The starting design is an antibody Fv modelled against the recombination enhancement RecA-dependent nuclease. All structures here, and all verdicts on whether binding rises, falls or holds, come from computation rather than measurement.

Target: MRKDEKEHIEKVVSLGCIVCSGWGIQDSPAEAHHIGNGTMGKKASNFEVIPLCPAHHRLGGYGVAVHAGRKAFESAYGTERELLEIVLEKINE

Starting design: VH: QVQLVQSGAEVKKPGSSVKVSCKASGYTSKYLIISWVRQAPGQGLEYLGIIVALHDITNYNEKFKGRVTITADKSTSTAYMELSSLRSEDTAVYYCAREYTGSTTPDSPMPVWGQGTMVTVSS VL: DVVMTQSPLSLPVTLGQPASISCRSSQSLLNSDGDTVLYWFQQRPGQSPRRLIYEVSNRDSGVPDRFSGSGSGTDFTLKISRVEAEDVGVYYCMQSVQSPYTFGQGTKLEIK

Binder residues carry HC (heavy chain) or LC (light chain) and are numbered sequentially along each chain; unprefixed residues belong to the target.

CDR-H1 rests on target P29 and P54, and CDR-H2 covers a largely nonpolar patch including A55 and L59. Target R58 forms a salt bridge with HC E99 and hydrogen bonds with HC S108 and LC Y101. In CDR-L1, LC D33 reaches into a cluster of target histidines.

## Design 1: CDR-H2 and CDR-L1

HC I57Y replaces an isoleucine against A55 and V64, and LC D33L an aspartate hydrogen-bonded to H33, H57, H67 and the H34 backbone. Computed binding goes down, so the starting design stays. No reliable pose emerges, though leucine could not keep those hydrogen bonds.

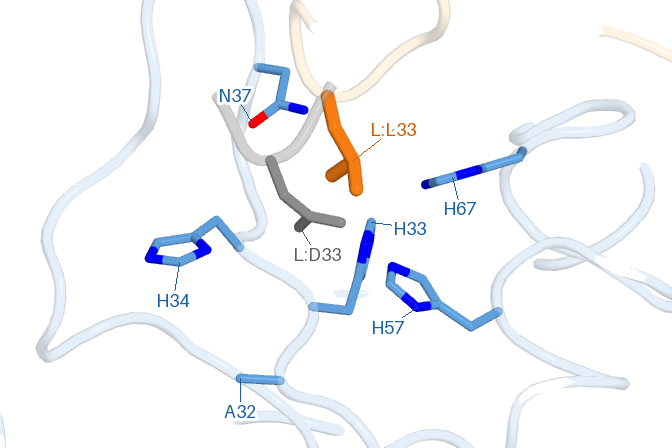
LC D33L, with the old side chain gray, the new one orange, and target residues including H33, H34, H57 and H67 blue. Here and below, any dashes link polar atoms that lie close in one sampled model; the description keeps to bonds found in a majority of the models.

## Design 2: Two acidic side chains

HC Y100E changes a residue with no lasting target contact, and LC N31D one lying against H67. The calculation favors the pair, and both are kept. The HC E100 backbone bonds to R58, and neighboring HC T101 gains E31 and P54, suggesting that CDR-H3 settles differently. LC D31 stays against H67.

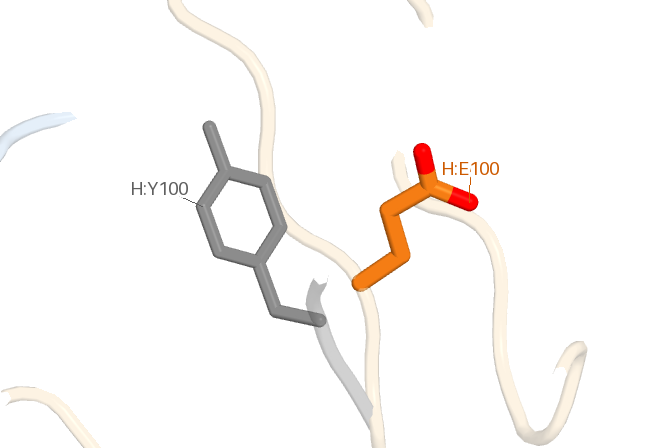
HC Y100E, with the old binder overlaid on the new pose and no target residue near enough to draw.

## Design 3: Across the heavy-chain loops

HC Y31P alters a contact with P29 and P54, HC N59H a hydrogen bond to the L59 backbone, and HC T101N a hydrogen bond to E31. This design is predicted to bind worse and is dropped. Some packing remains, but both hydrogen bonds vanish, as does the one from HC E100 to R58, which may explain the decline.

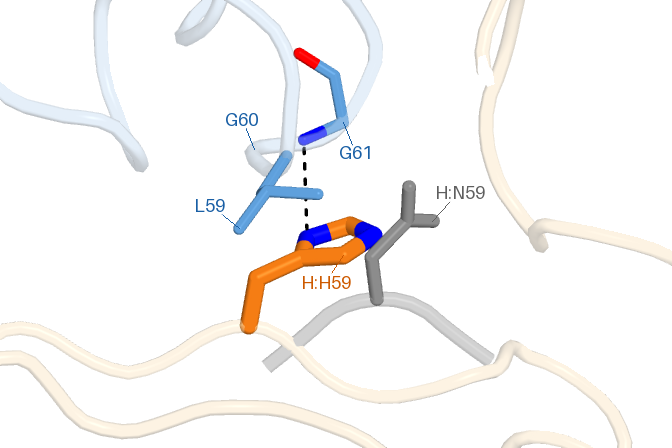
HC N59H beside target L59, G60 and G61.

## Design 4: A CDR-H3 proline

HC P109V replaces a proline that has no steady partner on the target. Computed binding goes up, making this the best design so far. Valine only grazes R58, but HC S108 now bonds to that arginine and HC D107 leaves the like-charged E31. The benefit is probably indirect, through loop shape.

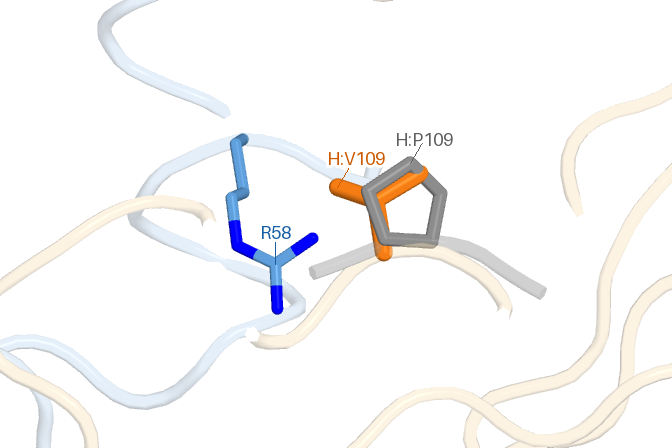
HC P109V near target R58.

## Design 5: Acid to amide

LC D33N changes the aspartate bonded to H34, H57 and H67. The replacement is disfavored by the calculation and discarded. Asparagine holds H57 and the H34 backbone but loses the H34 and H67 side chains. A charged carboxylate, with two accepting oxygens, seems to suit the histidines better.

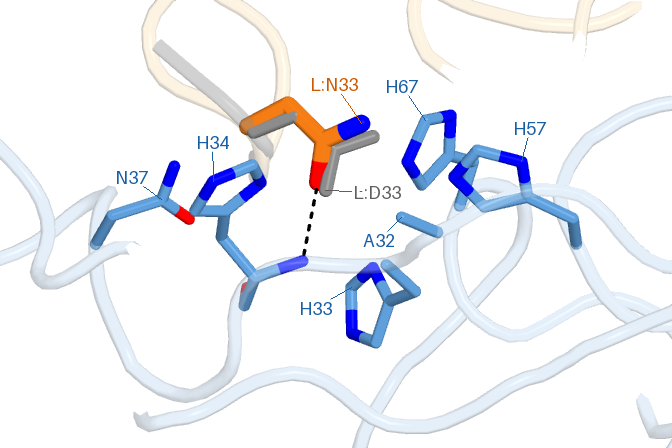
LC D33N among target H33, H34, H57 and H67.

## Design 6: Polar positions in CDR-H2

HC H55Y enlarges a ring touching C20, I25 and C53, while HC N59T shortens a residue meeting L59, G60 and G61. The pair is inferior by the score and is not kept. Threonine bonds to the L59 and G61 backbones, but tyrosine misses I25 and HC L54 leaves S28. Lost packing may outweigh the added bond.

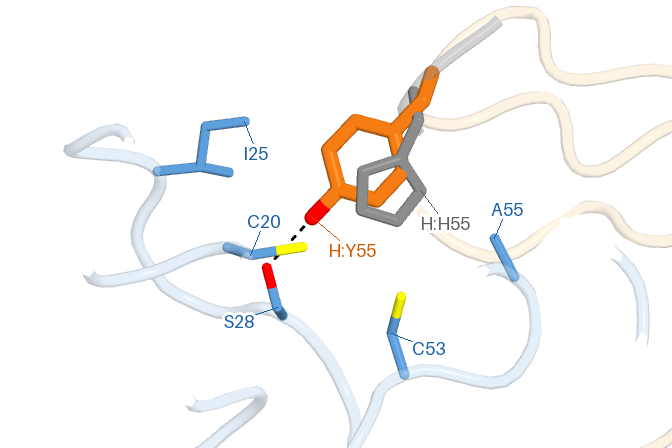
HC H55Y with target C20, I25, S28 and C53.

## Design 7: CDR-H1 and CDR-H2

HC Y31V changes a contact with P29, HC V52T one with A55 and L59, and HC N59L the hydrogen bond to the L59 backbone. Together they are predicted to destabilize the complex, so design 4 stands. Valine still meets P29, but threonine retains only A55, and the leucine side chain cannot hydrogen-bond. A looser hold on L59 is a plausible cause.

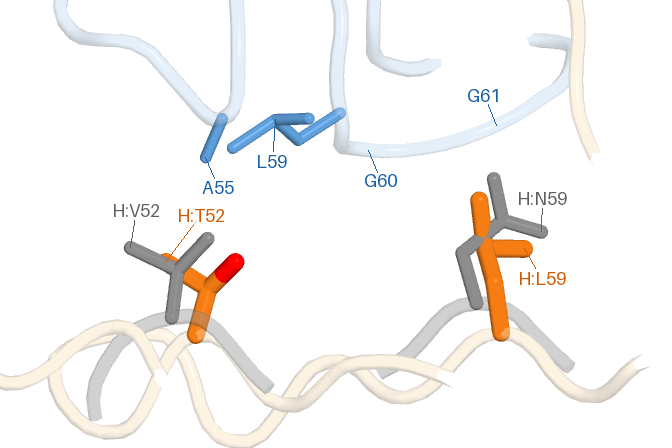
HC N59L and HC V52T with target A55, L59, G60 and G61.

## Design 8: Near the target's prolines

HC Y31D removes the ring on P29, while HC T101I and HC G102T change residues that between them only brush P29, A30, E31 and P54. This design is predicted to bind better, and all three carry forward. HC D31 makes no steady contact, but HC I101 lies against both prolines and HC K30 picks up P29. Nonpolar packing on the proline rings may help, though no replacement is isolated.

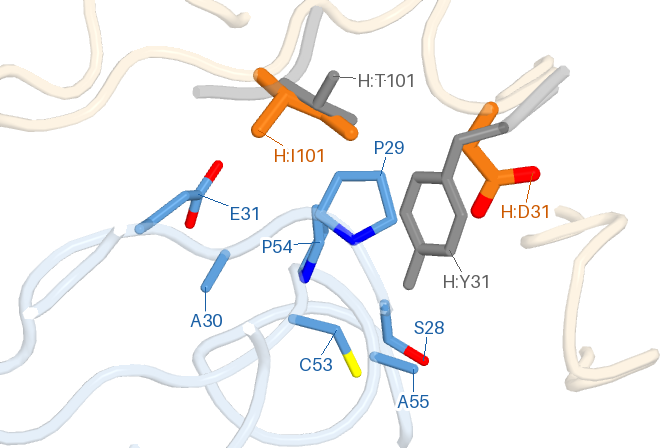
HC T101I and HC Y31D with target residues including P29, E31 and P54.

## Design 9: Light-chain loops

LC D31E and LC S32N alter two neighbors of H67, and LC Y101F a tyrosine grazing R58 and L59. Computed binding falls, and none is kept. LC E31 bonds to H67, LC F101 meets L59, and LC N32 bonds to the H34 backbone while LC D33 loses its bonds to H34. Disturbing that aspartate may cost more than the new contacts return.

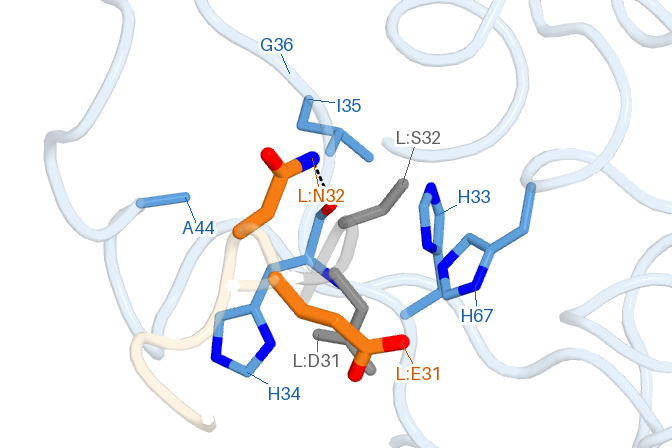
LC S32N and LC D31E near target H33, H34 and H67, with the old binder overlaid on the new pose.

## Design 10: Size and charge

HC K30W replaces a lysine on P29, HC H55L a histidine meeting C20, S28 and C53, and LC Y101D the tyrosine near R58 and L59. The calculation strongly disfavors this set, which is dropped. Tryptophan covers S28 and P29, but leucine keeps only C20, aspartate finds no partner, and HC E100 loses R58. These scattered losses probably add up.

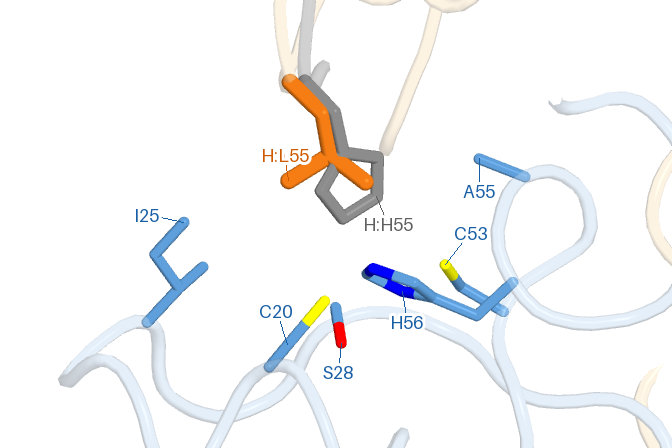
HC H55L with target residues including C20, S28 and C53.

## Design 11: One methyl group

HC T105S trims a residue with no regular target contact. Computed binding is about unchanged, and threonine stays. Serine makes no contact either, so the methyl group appears unimportant.

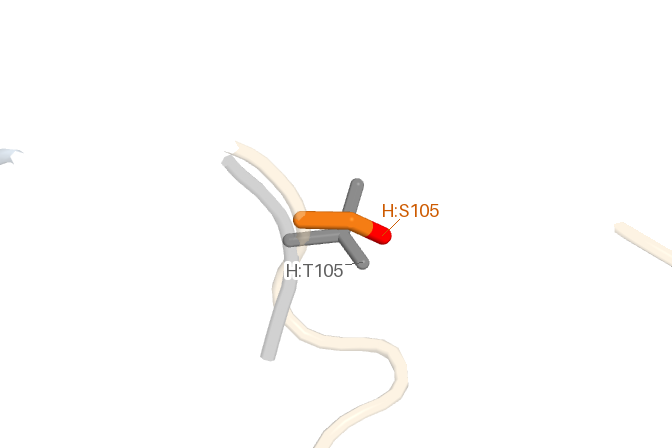
HC T105S, with no target residue near enough to draw.

## Design 12: CDR-H1 and CDR-H3

HC I33M changes a contact with P54, HC I101D one with P29 and P54, and HC S108F a hydrogen bond to R58. The design is far inferior by the score and is discarded. Without a dependable pose, contacts cannot explain why; charge against the prolines and bulk beside R58 are both candidates.

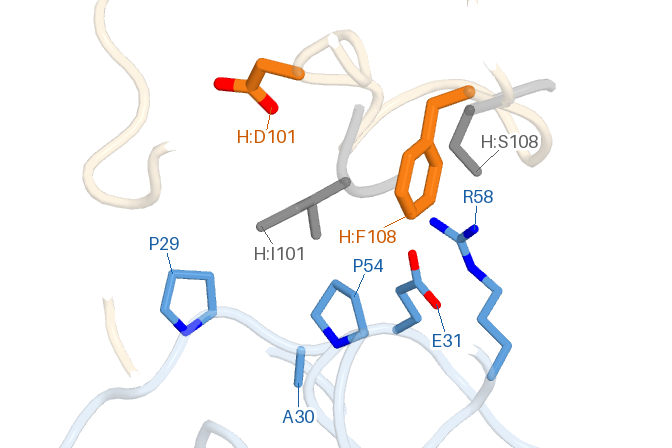
HC S108F and HC I101D overlaid on the earlier design's pose, near target P29, E31, P54 and R58.

## Design 13: Smaller side chains

HC I101V shortens the residue on both prolines, HC S108G removes the hydroxyl bonded to R58, and LC Y101I replaces the ring skimming R58 and L59. Predicted binding holds roughly level, leaving design 8 the best design so far. Valine keeps both prolines and adds A30, while the other two positions lose contact, suggesting that their interactions are dispensable.

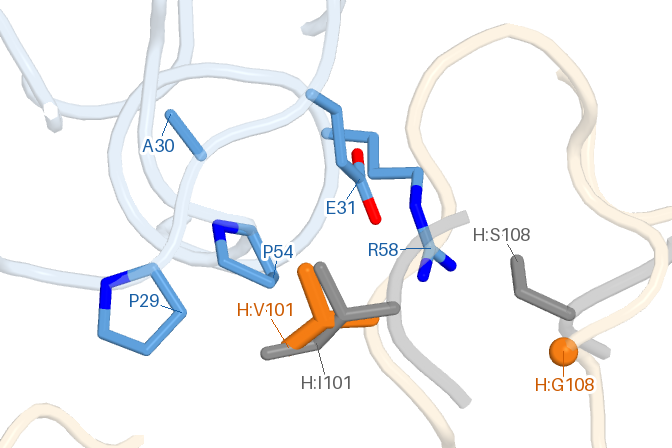
HC I101V and HC S108G with target P29, A30, P54 and R58.

## Design 14: An alanine and an amide

HC I101A cuts back the side chain on P29 and P54, and LC D31N restores the original residue beside H67. Computed binding drops sharply, and neither is retained. Alanine reaches neither proline, and asparagine only brushes H67. Lost proline packing is a likely cause, though the missing charge may contribute.

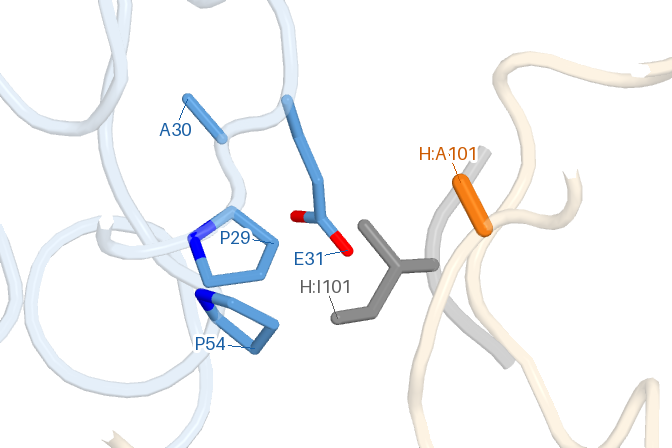
HC I101A with target P29, A30, E31 and P54.

## Design 15: The interface rim

HC K30Q replaces the lysine on P29, while LC L30F and LC G34E change residues just reaching G41 and K43, respectively. The score scarcely moves, so none is adopted. Glutamine leaves P29 and the light-chain residues make only glancing contacts, consistent with a tolerant rim.

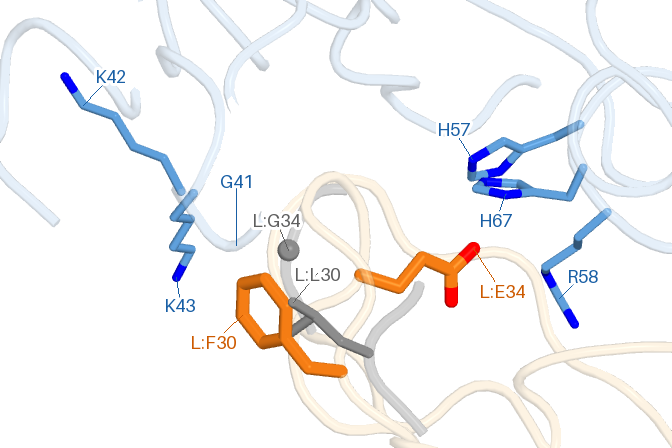
LC G34E and LC L30F near target G41, K43, R58 and H67, with the old binder overlaid on the new pose.

## Design 16: Along CDR-H3

HC S103T changes a residue meeting V13 and the A32 backbone, HC P106A one without steady contact, and HC S108G the serine bonded to R58. The trio is predicted to stabilize the complex and is kept. None of the new residues makes firm contact, but HC T102 now packs against E31 and bonds to it through the backbone. A rearranged loop may be responsible.

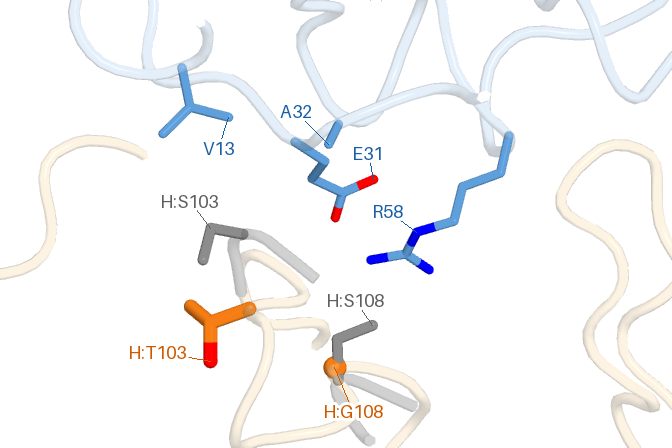
HC S103T and HC S108G with target V13, E31, A32 and R58.

## Design 17: CDR-H2 and CDR-H3

HC V52I enlarges the residue on A55 and L59, HC L54T shortens the one on S28, and HC G108D adds charge where glycine grazes R58. This design is predicted to bind much worse and is dropped. Isoleucine keeps its partners, but threonine loses S28. Aspartate forms a salt bridge with R58 yet sits close to E31, and repulsion may be why HC T102 lets go of that glutamate.

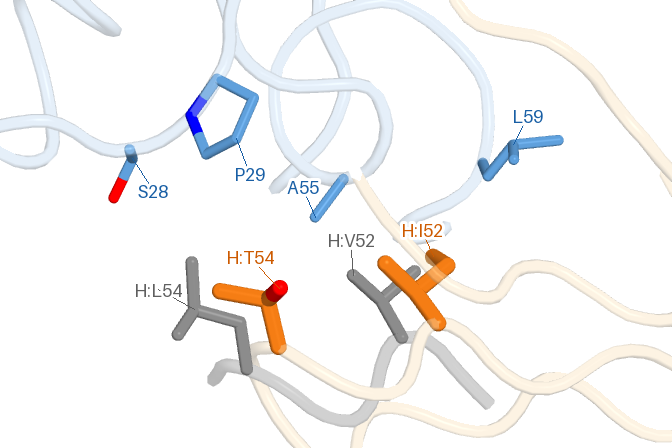
HC V52I and HC L54T with target S28, P29, A55 and L59.

## Design 18: Longer polar side chains

HC I50R replaces an isoleucine on L59, and LC G34Q a glycine just reaching G38. The calculation finds little difference, and neither is adopted. Arginine bonds to the L59 backbone, and glutamine to the G41 backbone while lying along K42 and K43. CDR-H2 contacts lost at S28 and C53 may offset these gains.

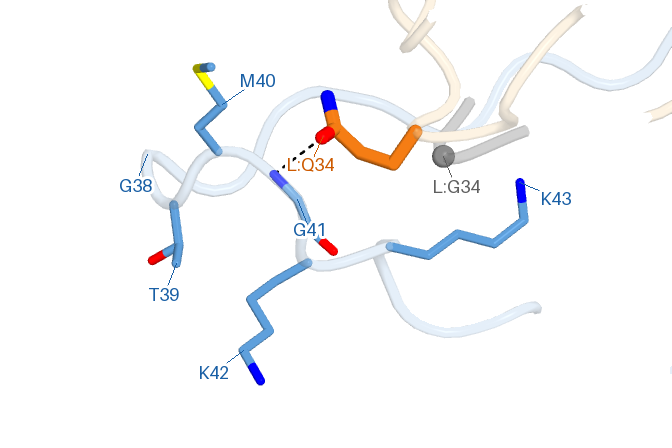
LC G34Q beside the target stretch from G38 to K43.

## The resulting design

Design 16 is the best overall, predicted to bind far better than the start, with moderate confidence in its modelled interface. It carries HC Y31D, HC Y100E, HC T101I, HC G102T, HC S103T, HC P106A, HC S108G, HC P109V and LC N31D.

Final sequence: VH: QVQLVQSGAEVKKPGSSVKVSCKASGYTSKDLIISWVRQAPGQGLEYLGIIVALHDITNYNEKFKGRVTITADKSTSTAYMELSSLRSEDTAVYYCAREEITTTTADGVMPVWGQGTMVTVSS VL: DVVMTQSPLSLPVTLGQPASISCRSSQSLLDSDGDTVLYWFQQRPGQSPRRLIYEVSNRDSGVPDRFSGSGSGTDFTLKISRVEAEDVGVYYCMQSVQSPYTFGQGTKLEIK

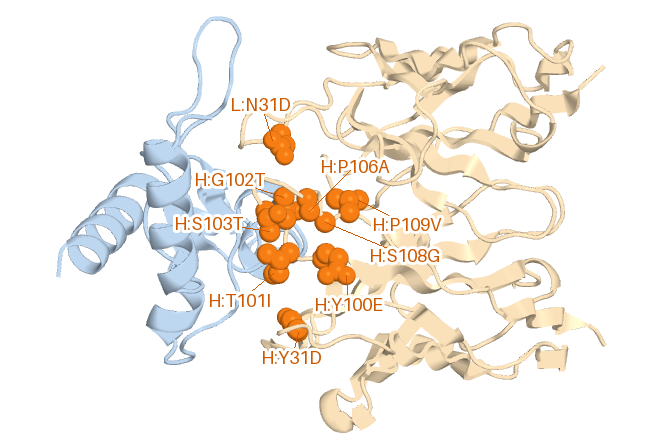
The final complex, with the target pale blue, the binder pale orange, and side chains that differ from the start as orange spheres.

The predictions favor an aspartate, LC D33, in the target's histidine cluster, where even asparagine falls short. They also favor HC V109 over proline, apparently for a CDR-H3 shape that suits R58 and E31. In the final model, HC E99 and the HC E100 backbone hold R58, while HC T102 engages E31.

Combined replacements give less direct evidence, but point to a branched nonpolar side chain, isoleucine or valine, at HC 101 against P29 and P54. In CDR-H2, they support nonpolar HC V52 and HC L54, HC H55 against C20 and C53, and HC N59 bonded to the L59 backbone.

The predictions tend to disfavor designs that put a tiny or charged residue against the prolines, bring an acid close to E31, or disturb LC D33. Added hydrogen bonds bring no computed gain when established contacts are lost in exchange.